Student: The target is a virion structural protein from unclassified Caudoviricetes, possibly just one domain of it: MAITIPYTRLASFKNLDKNLRWGQAFHSHMELHKITNPEDKEWCDKLWNADDRTAADLLASVVDYNN

The starting nanobody, numbered sequentially along its chain, is: QVQLQESGGGLVQAGGSLRLSCAASGTISEYYVWGWYRQAPGKQREWVAGIASNGRTQYADFVKGRFTISRDNAKNTVFLQMNSLKPEDTAVYYCNRLDIFDDDPVGPWGKGTQVTVSS

Co-folded model of the target and the binder:
Amino acid sequence: MAITIPYTRLASFKNLDKNLRWGQAFHSHMELHKITNPEDKEWCDKLWNADDRTAADLLASVVDYNN
Amino acid sequence: QVQLQESGGGLVQAGGSLRLSCAASGTISEYYVWGWYRQAPGKQREWVAGIASNGRTQYADFVKGRFTISRDNAKNTVFLQMNSLKPEDTAVYYCNRLDIFDDDPVGPWGKGTQVTVSS
């Protein structure tokens, strides 16, 4: 199953912990550590390690504009 | 802060075409999700099409290949080419932009541009 990110969750997110990169903060916010499916976990791990450019590219592939 | 200006609406006969434009100005983020929305009288605003900063596009199911979103990054402008228009496409069309890493990611809504499709 491919991971999807609801647009409304992305639109309402604010990174309040400036000790974290944006990808890490969003990963924590969405509780992505709870995802254990290997393919989806790979995407989640990539987000955790991402700089801003990589994070934006990762998000672009999975945003669900209808939610 | 980003400001958005929609244009290109008008009156067209069913089966016709229009091209909408949305120009962004002000503080422009490199990382965004940009989209077109529409609202007919008495209905909720609904998403039509989107384009992300990496060029990936998505469309609502009702579009069925009739509309194409595109952009010109140098001009900070997004377009919606609307073909095979139907009377049910009549609505005010809005663009909106989400700046992914901004503390307030969703920008303000503009005034929109009216599209009217006569039968």

Tutor: Every structure and binding outcome here is a computed prediction, not a measurement.

Student: Is the binder predicted to bind more tightly with Asp103 to Asn?

Tutor: No, predicted binding is essentially unchanged. In CDR3, Asp103 only grazes the target's Lys14 and Asn15, and Asn grazes Lys14 alone, so the charge seems to matter little here. The starting design remains the current lead.

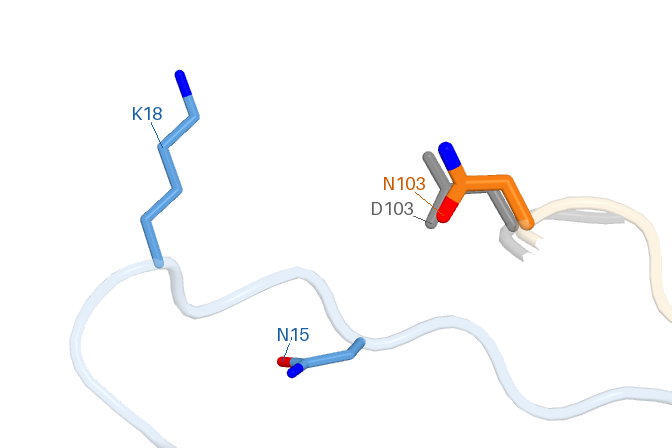
Asp103 to Asn near target Asn15 and Lys18, with the old side chain gray, the new one orange and target residues blue. Throughout, dashed lines are the polar contacts of just the one model drawn; a bond that most other predictions lack is treated as absent in the text.

Student: Say we combine Arg56 to His, Gln58 to Ile and Phe101 to Arg. Gain, loss or no real change?

Tutor: A large predicted loss, with no reliable binding pose. In CDR2, Arg56 and Gln58 originally rest against target Ser61 and Tyr65, while CDR3's Phe101 lies on target Trp22, Asp52, Ala55 and Ala56. Arginine may suit that largely nonpolar patch poorly, but the edits can't be judged separately.

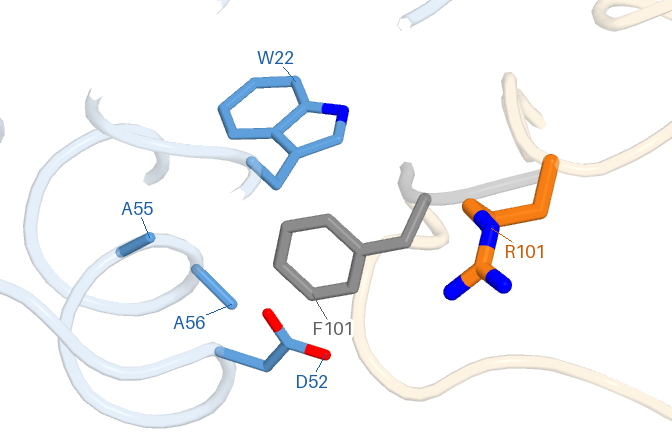
Phe101 to Arg, laid onto the earlier design's pose, with target Trp22, Asp52, Ala55 and Ala56.

Student: What is the expected effect of Val33 to Leu?

Tutor: It is expected to enhance binding greatly. In CDR1, Val33 contacts target Tyr65; leucine keeps that and reaches Val63, while the binder's Arg56 gains contact with target Ala60. The extra carbon probably fills a hydrophobic gap. This variant becomes the current lead.

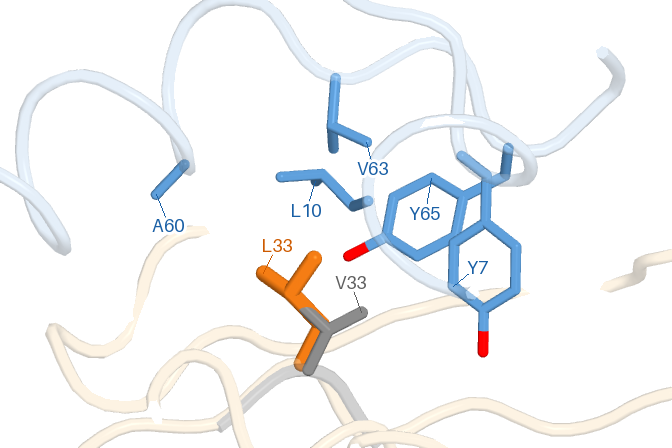
Val33 to Leu among target Tyr7, Leu10, Ala60, Val63 and Tyr65.

Student: Do Ala52 to Trp, Ile100 to Trp and Phe101 to Tyr together tighten predicted binding?

Tutor: No, it is far weaker, and no convincing pose emerges. In the current lead, CDR2's Ala52 skims target Ala60, and Ile100 and Phe101 both cover target Trp22 and Ala56. All three replacements are larger, so crowding is plausible, though none can be singled out.

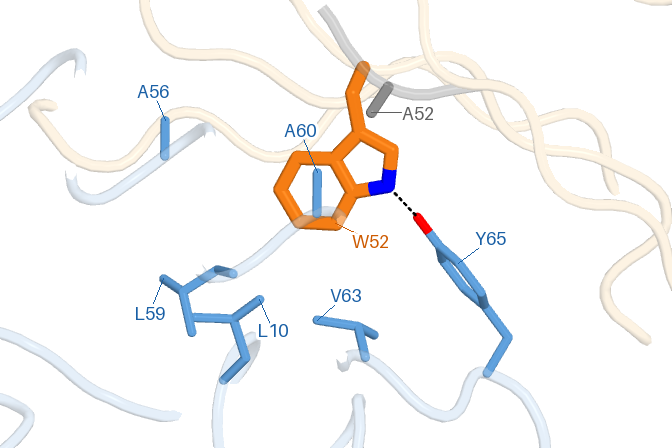
Ala52 to Trp near target Ala56, Leu59, Ala60 and Val63.

Student: Suppose we make Ile100 to Pro. Gain, loss or neither?

Tutor: No real change is predicted. Proline keeps target Trp22, adds a backbone hydrogen bond to it and exchanges target Ala56 for Leu59. Elsewhere, hydrogen bonds form to target Tyr7 and Tyr65, but one to Asp57 goes, along with some packing. These shifts may cancel, and Ile100 stays.

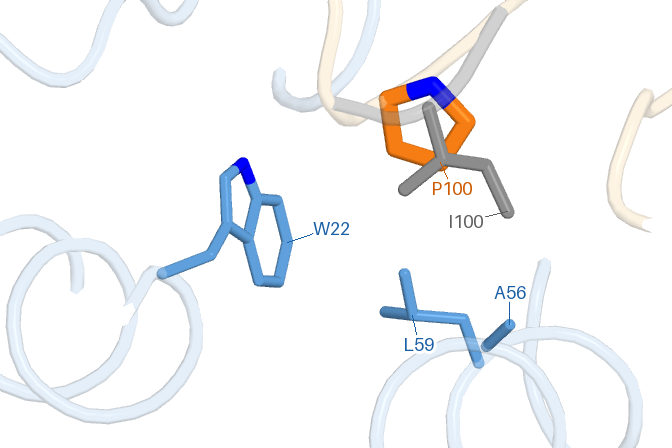
Ile100 to Pro beside target Trp22, Ala56 and Leu59.

Student: What should we expect from Ser53 to Met?

Tutor: No appreciable effect on predicted binding. CDR2's Ser53 hardly reaches target Ala56, whereas methionine lies against both Ala56 and Ala60. Hydrogen bonds again appear at target Tyr7 and Tyr65 while the one to Asp57 disappears, so the added packing may simply be part of a trade. Ser53 stays.

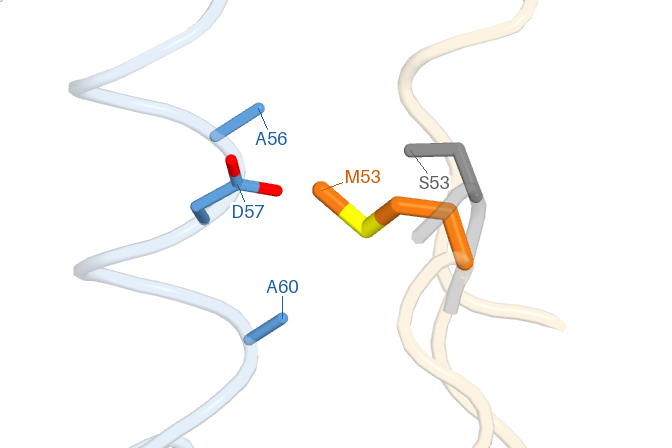
Ser53 to Met beside target Ala56, Asp57 and Ala60.

Student: Does Leu98 to Ala bind more tightly than the current lead?

Tutor: No, predicted binding is weaker. CDR3's Leu98 spans Tyr7, Leu10 and Ala11 on a target helix, and alanine retains only Tyr7. The binder's Leu33 picks up Tyr7 too, but that apparently can't replace the lost hydrophobic coverage.

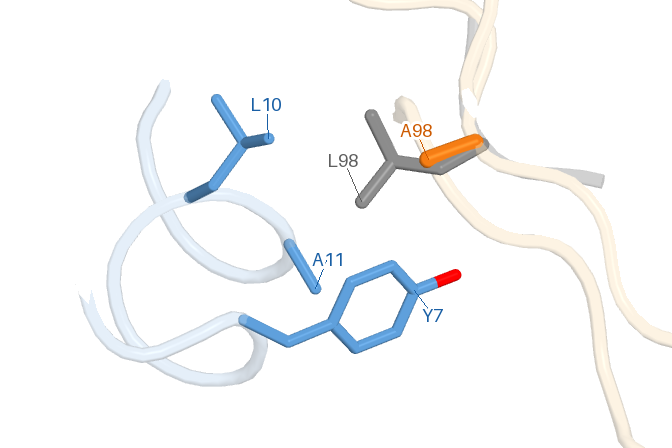
Leu98 to Ala facing target Tyr7, Leu10 and Ala11.

Student: Say we put in Leu33 to Met. Which way does binding go?

Tutor: A predicted loss. Methionine keeps target Val63 and Tyr65 and adds Leu10 and Leu59. However, the binder's Asn54 loses its hydrogen bond to target Asp57, Arg56 leaves target Ala60, and Gln58 shifts its hydrogen bond from the backbone of Ala60 to that of Val63. The longer chain may nudge CDR2 out of place.

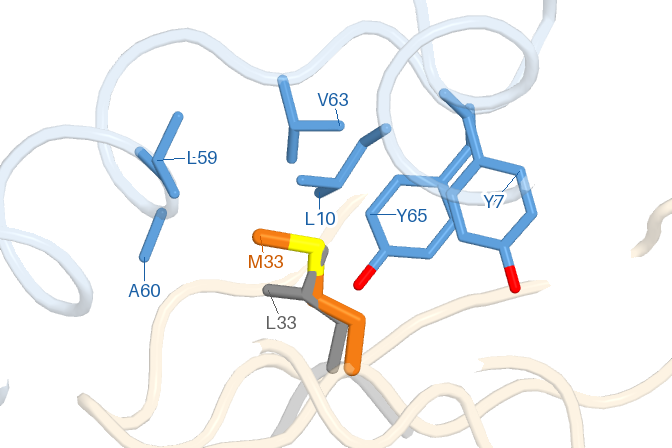
Leu33 to Met among target Leu10, Leu59, Val63 and Tyr65.

Student: What is the expected effect of Ile100 to Trp alone?

Tutor: It is expected to diminish binding sharply. Tryptophan keeps target Trp22 and Ala56 and adds Leu10, Leu59 and Ala60, while contacts with target Asp52 and Asp57 vanish elsewhere. Similar losses accompany the neutral proline variant, so they don't explain the drop. Since isoleucine and proline both fit, the big ring is probably too bulky.

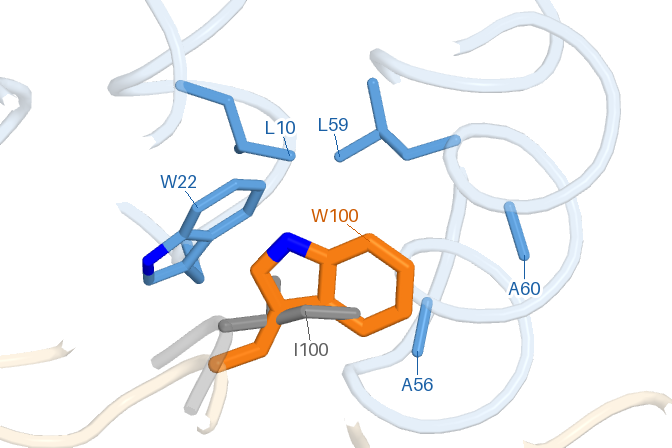
Ile100 to Trp among target Leu10, Trp22, Ala56, Leu59 and Ala60.

Student: Is binding predicted to be tighter with Gln58 to Phe?

Tutor: No, far weaker, without a dependable pose. In the current lead, Gln58 hydrogen-bonds to the backbone of target Ala60. Phenylalanine's ring cannot do that, which suggests this position needs a hydrogen-bond donor.

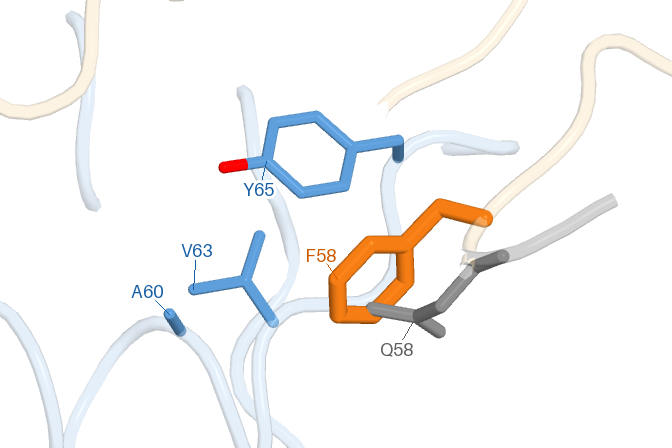
Gln58 to Phe near target Ala60, Val63 and Tyr65.

Student: Take Ile51 to Trp. Gain, loss or no real change?

Tutor: A predicted loss. Either side chain at this CDR2 position makes only glancing contact with target Tyr65, so the contacts don't explain it. Tryptophan might disturb the nanobody's own packing.

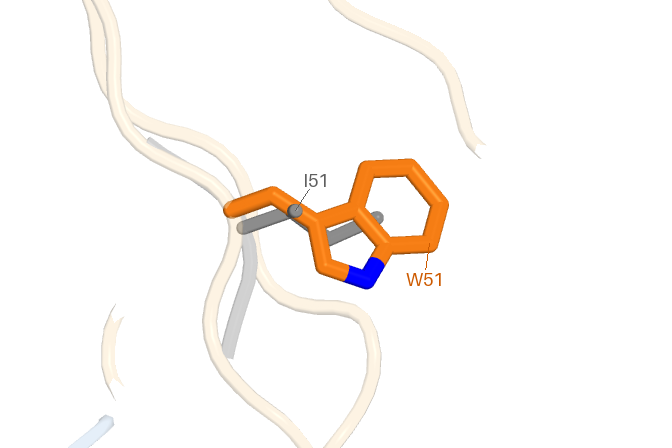
Ile51 to Trp, with no target residue close enough to be drawn.

Student: What is expected from Tyr31 to Leu, Leu33 to Asn and Leu98 to Met together?

Tutor: They are expected to weaken binding greatly. CDR1's Tyr31 covers target Asp52, Arg53 and Ala56, and leucine drops Asp52. Asn33 loses target Val63 and only brushes Ala60 and Tyr65, while Met98 keeps leucine's partners. CDR2's hydrogen bonds also rearrange. A polar residue at hydrophobic position 33 is a plausible cause, but it isn't isolated.

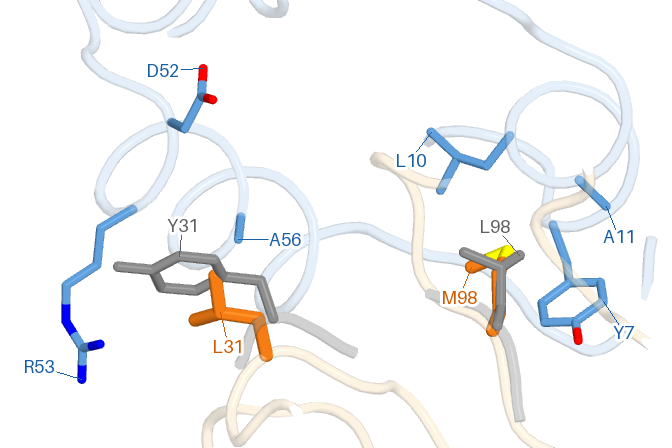
Leu98 to Met and Tyr31 to Leu with target Tyr7, Leu10, Ala11, Asp52, Arg53 and Ala56.

Student: Does combining Gln58 to Leu, Ile100 to Arg and Pro105 to Ser tighten binding?

Tutor: No, predicted binding is much weaker, and the pose is uncertain. Leu58 cannot supply glutamine's hydrogen bond, Arg100 puts charge where isoleucine meets target Trp22 and Ala56, and Ser105 replaces a CDR3 proline resting on target Ala11. Any of these could contribute.

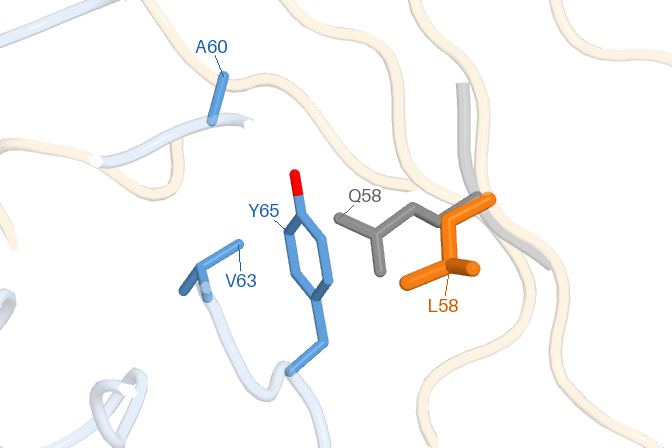
Gln58 to Leu, laid onto the earlier design's pose, with target Ala60, Val63 and Tyr65.

Student: Say we introduce Gly50 to Leu. Gain, loss or neither?

Tutor: A large predicted loss, with no trustworthy pose. CDR2's Gly50 just touches target Tyr65. Having no side chain, it probably leaves room for that ring, room that leucine would take up.

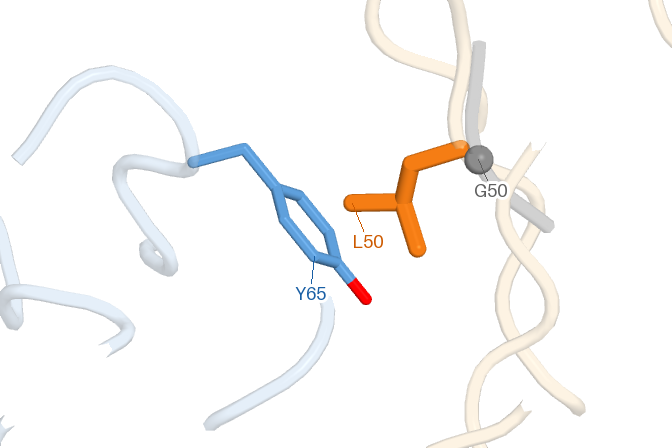
Gly50 to Leu beside target Tyr65.

Student: What is the expected effect of Tyr31 to His, Ser53 to Gly and Asn96 to Thr?

Tutor: They are expected to diminish binding greatly, and no clear pose is found. Ser53 and CDR3's Asn96 only skim target Ala56 and Tyr7, respectively, whereas Tyr31 covers target Asp52, Arg53 and Ala56. Shrinking that ring may cost packing, or glycine may loosen CDR2; this variant can't separate the causes.

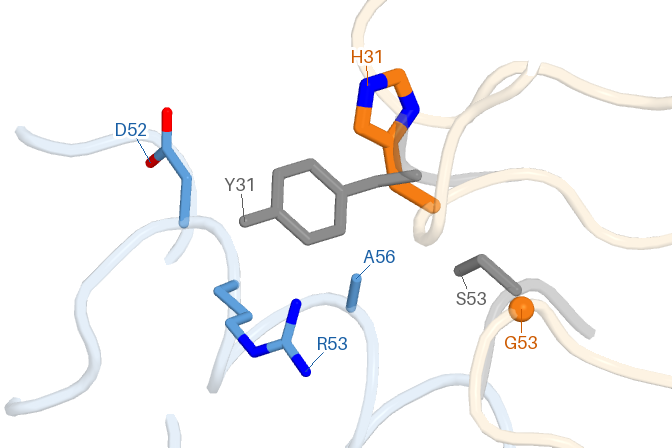
Tyr31 to His and Ser53 to Gly near target Asp52, Arg53 and Ala56.

Student: Is Gln58 to Lys predicted to bind more tightly?

Tutor: Yes, it is. Glutamine's hydrogen bond to the backbone of target Ala60 gives way to one from lysine to the backbone of Ser61, and lysine also lies against target Tyr65. Unlike phenylalanine, it offers a flexible carbon chain with a donor at the tip, which probably suits the exposed carbonyls near this helix end. This variant becomes the current lead.

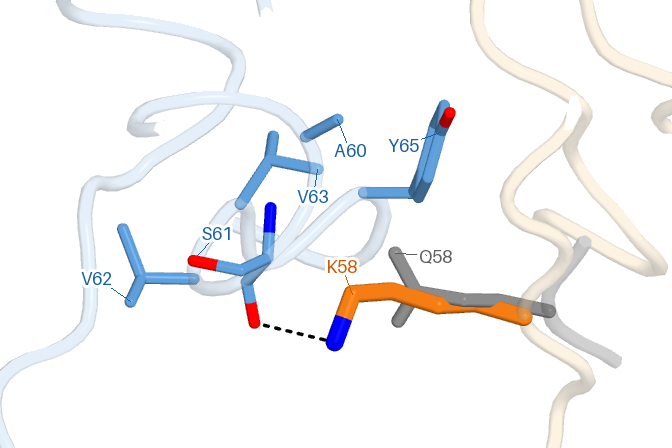
Gln58 to Lys with target Ala60, Ser61, Val63 and Tyr65.

Student: Suppose we add Trp34 to Ala, Asp103 to Asn and Asp104 to Arg. Gain, loss or no real change?

Tutor: A predicted gain, so all three are kept. CDR1's Trp34 has no consistent target contact, and alanine grazes target Tyr65. Asn103 stays against target Lys14, trading aspartate's salt bridge with target Lys18 for a hydrogen bond to the backbone of Asn15. Neither residue at 104 holds a steady contact. The binder's Tyr37 and Ile51 also gain hydrogen bonds to target Tyr65. Asp103 to Asn was neutral alone in the starting design, and no single edit can take the credit.

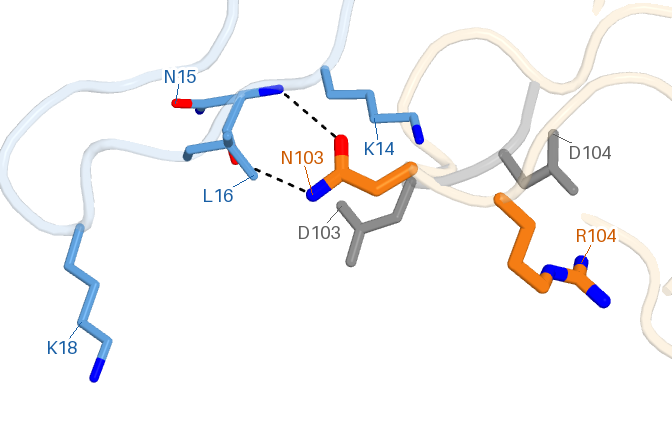
Asp103 to Asn and Asp104 to Arg near target Lys14, Asn15, Leu16 and Lys18.

Student: Which design is best overall?

Tutor: That last variant, carrying Val33 to Leu, Trp34 to Ala, Gln58 to Lys, Asp103 to Asn and Asp104 to Arg. It is predicted to bind far better than the start, with a confidently modelled interface: QVQLQESGGGLVQAGGSLRLSCAASGTISEYYLAGWYRQAPGKQREWVAGIASNGRTKYADFVKGRFTISRDNAKNTVFLQMNSLKPEDTAVYYCNRLDIFDNRPVGPWGKGTQVTVSS

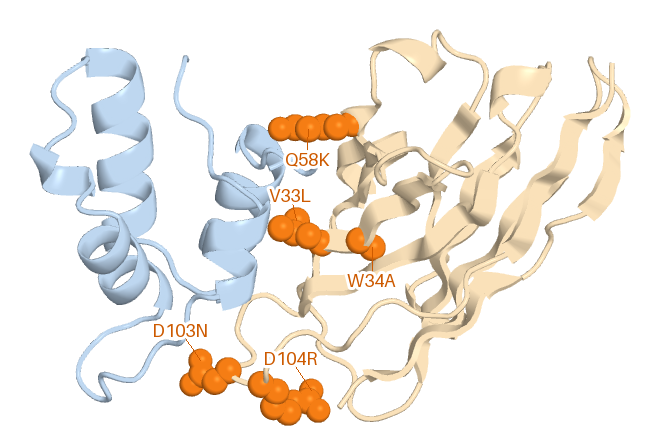
The final complex, with the target pale blue, the binder pale orange and side chains that differ from the start as orange spheres.

Student: So what does this target want from a binder?

Tutor: The predictions favor well-fitted hydrophobic side chains: Leu33 against target Val63, Leu98 across target Tyr7, Leu10 and Ala11, and a compact residue at 100 against target Trp22. Tyr31 and Phe101 also cover the target around Asp52 and Ala56, though neither is tested alone.

At 58 they favor a long, flexible donor such as lysine, which in the final design bonds to the backbone of target Ser61 and Val63. The binder's Tyr37, Trp47, Ile51 and Lys58 surround target Tyr65, and its Asn54 hydrogen-bonds to target Asp57.

They disfavor added bulk at 50, 51 and 100, phenylalanine at 58, methionine at 33 and alanine at 98. Touching more target residues does not by itself improve predicted binding.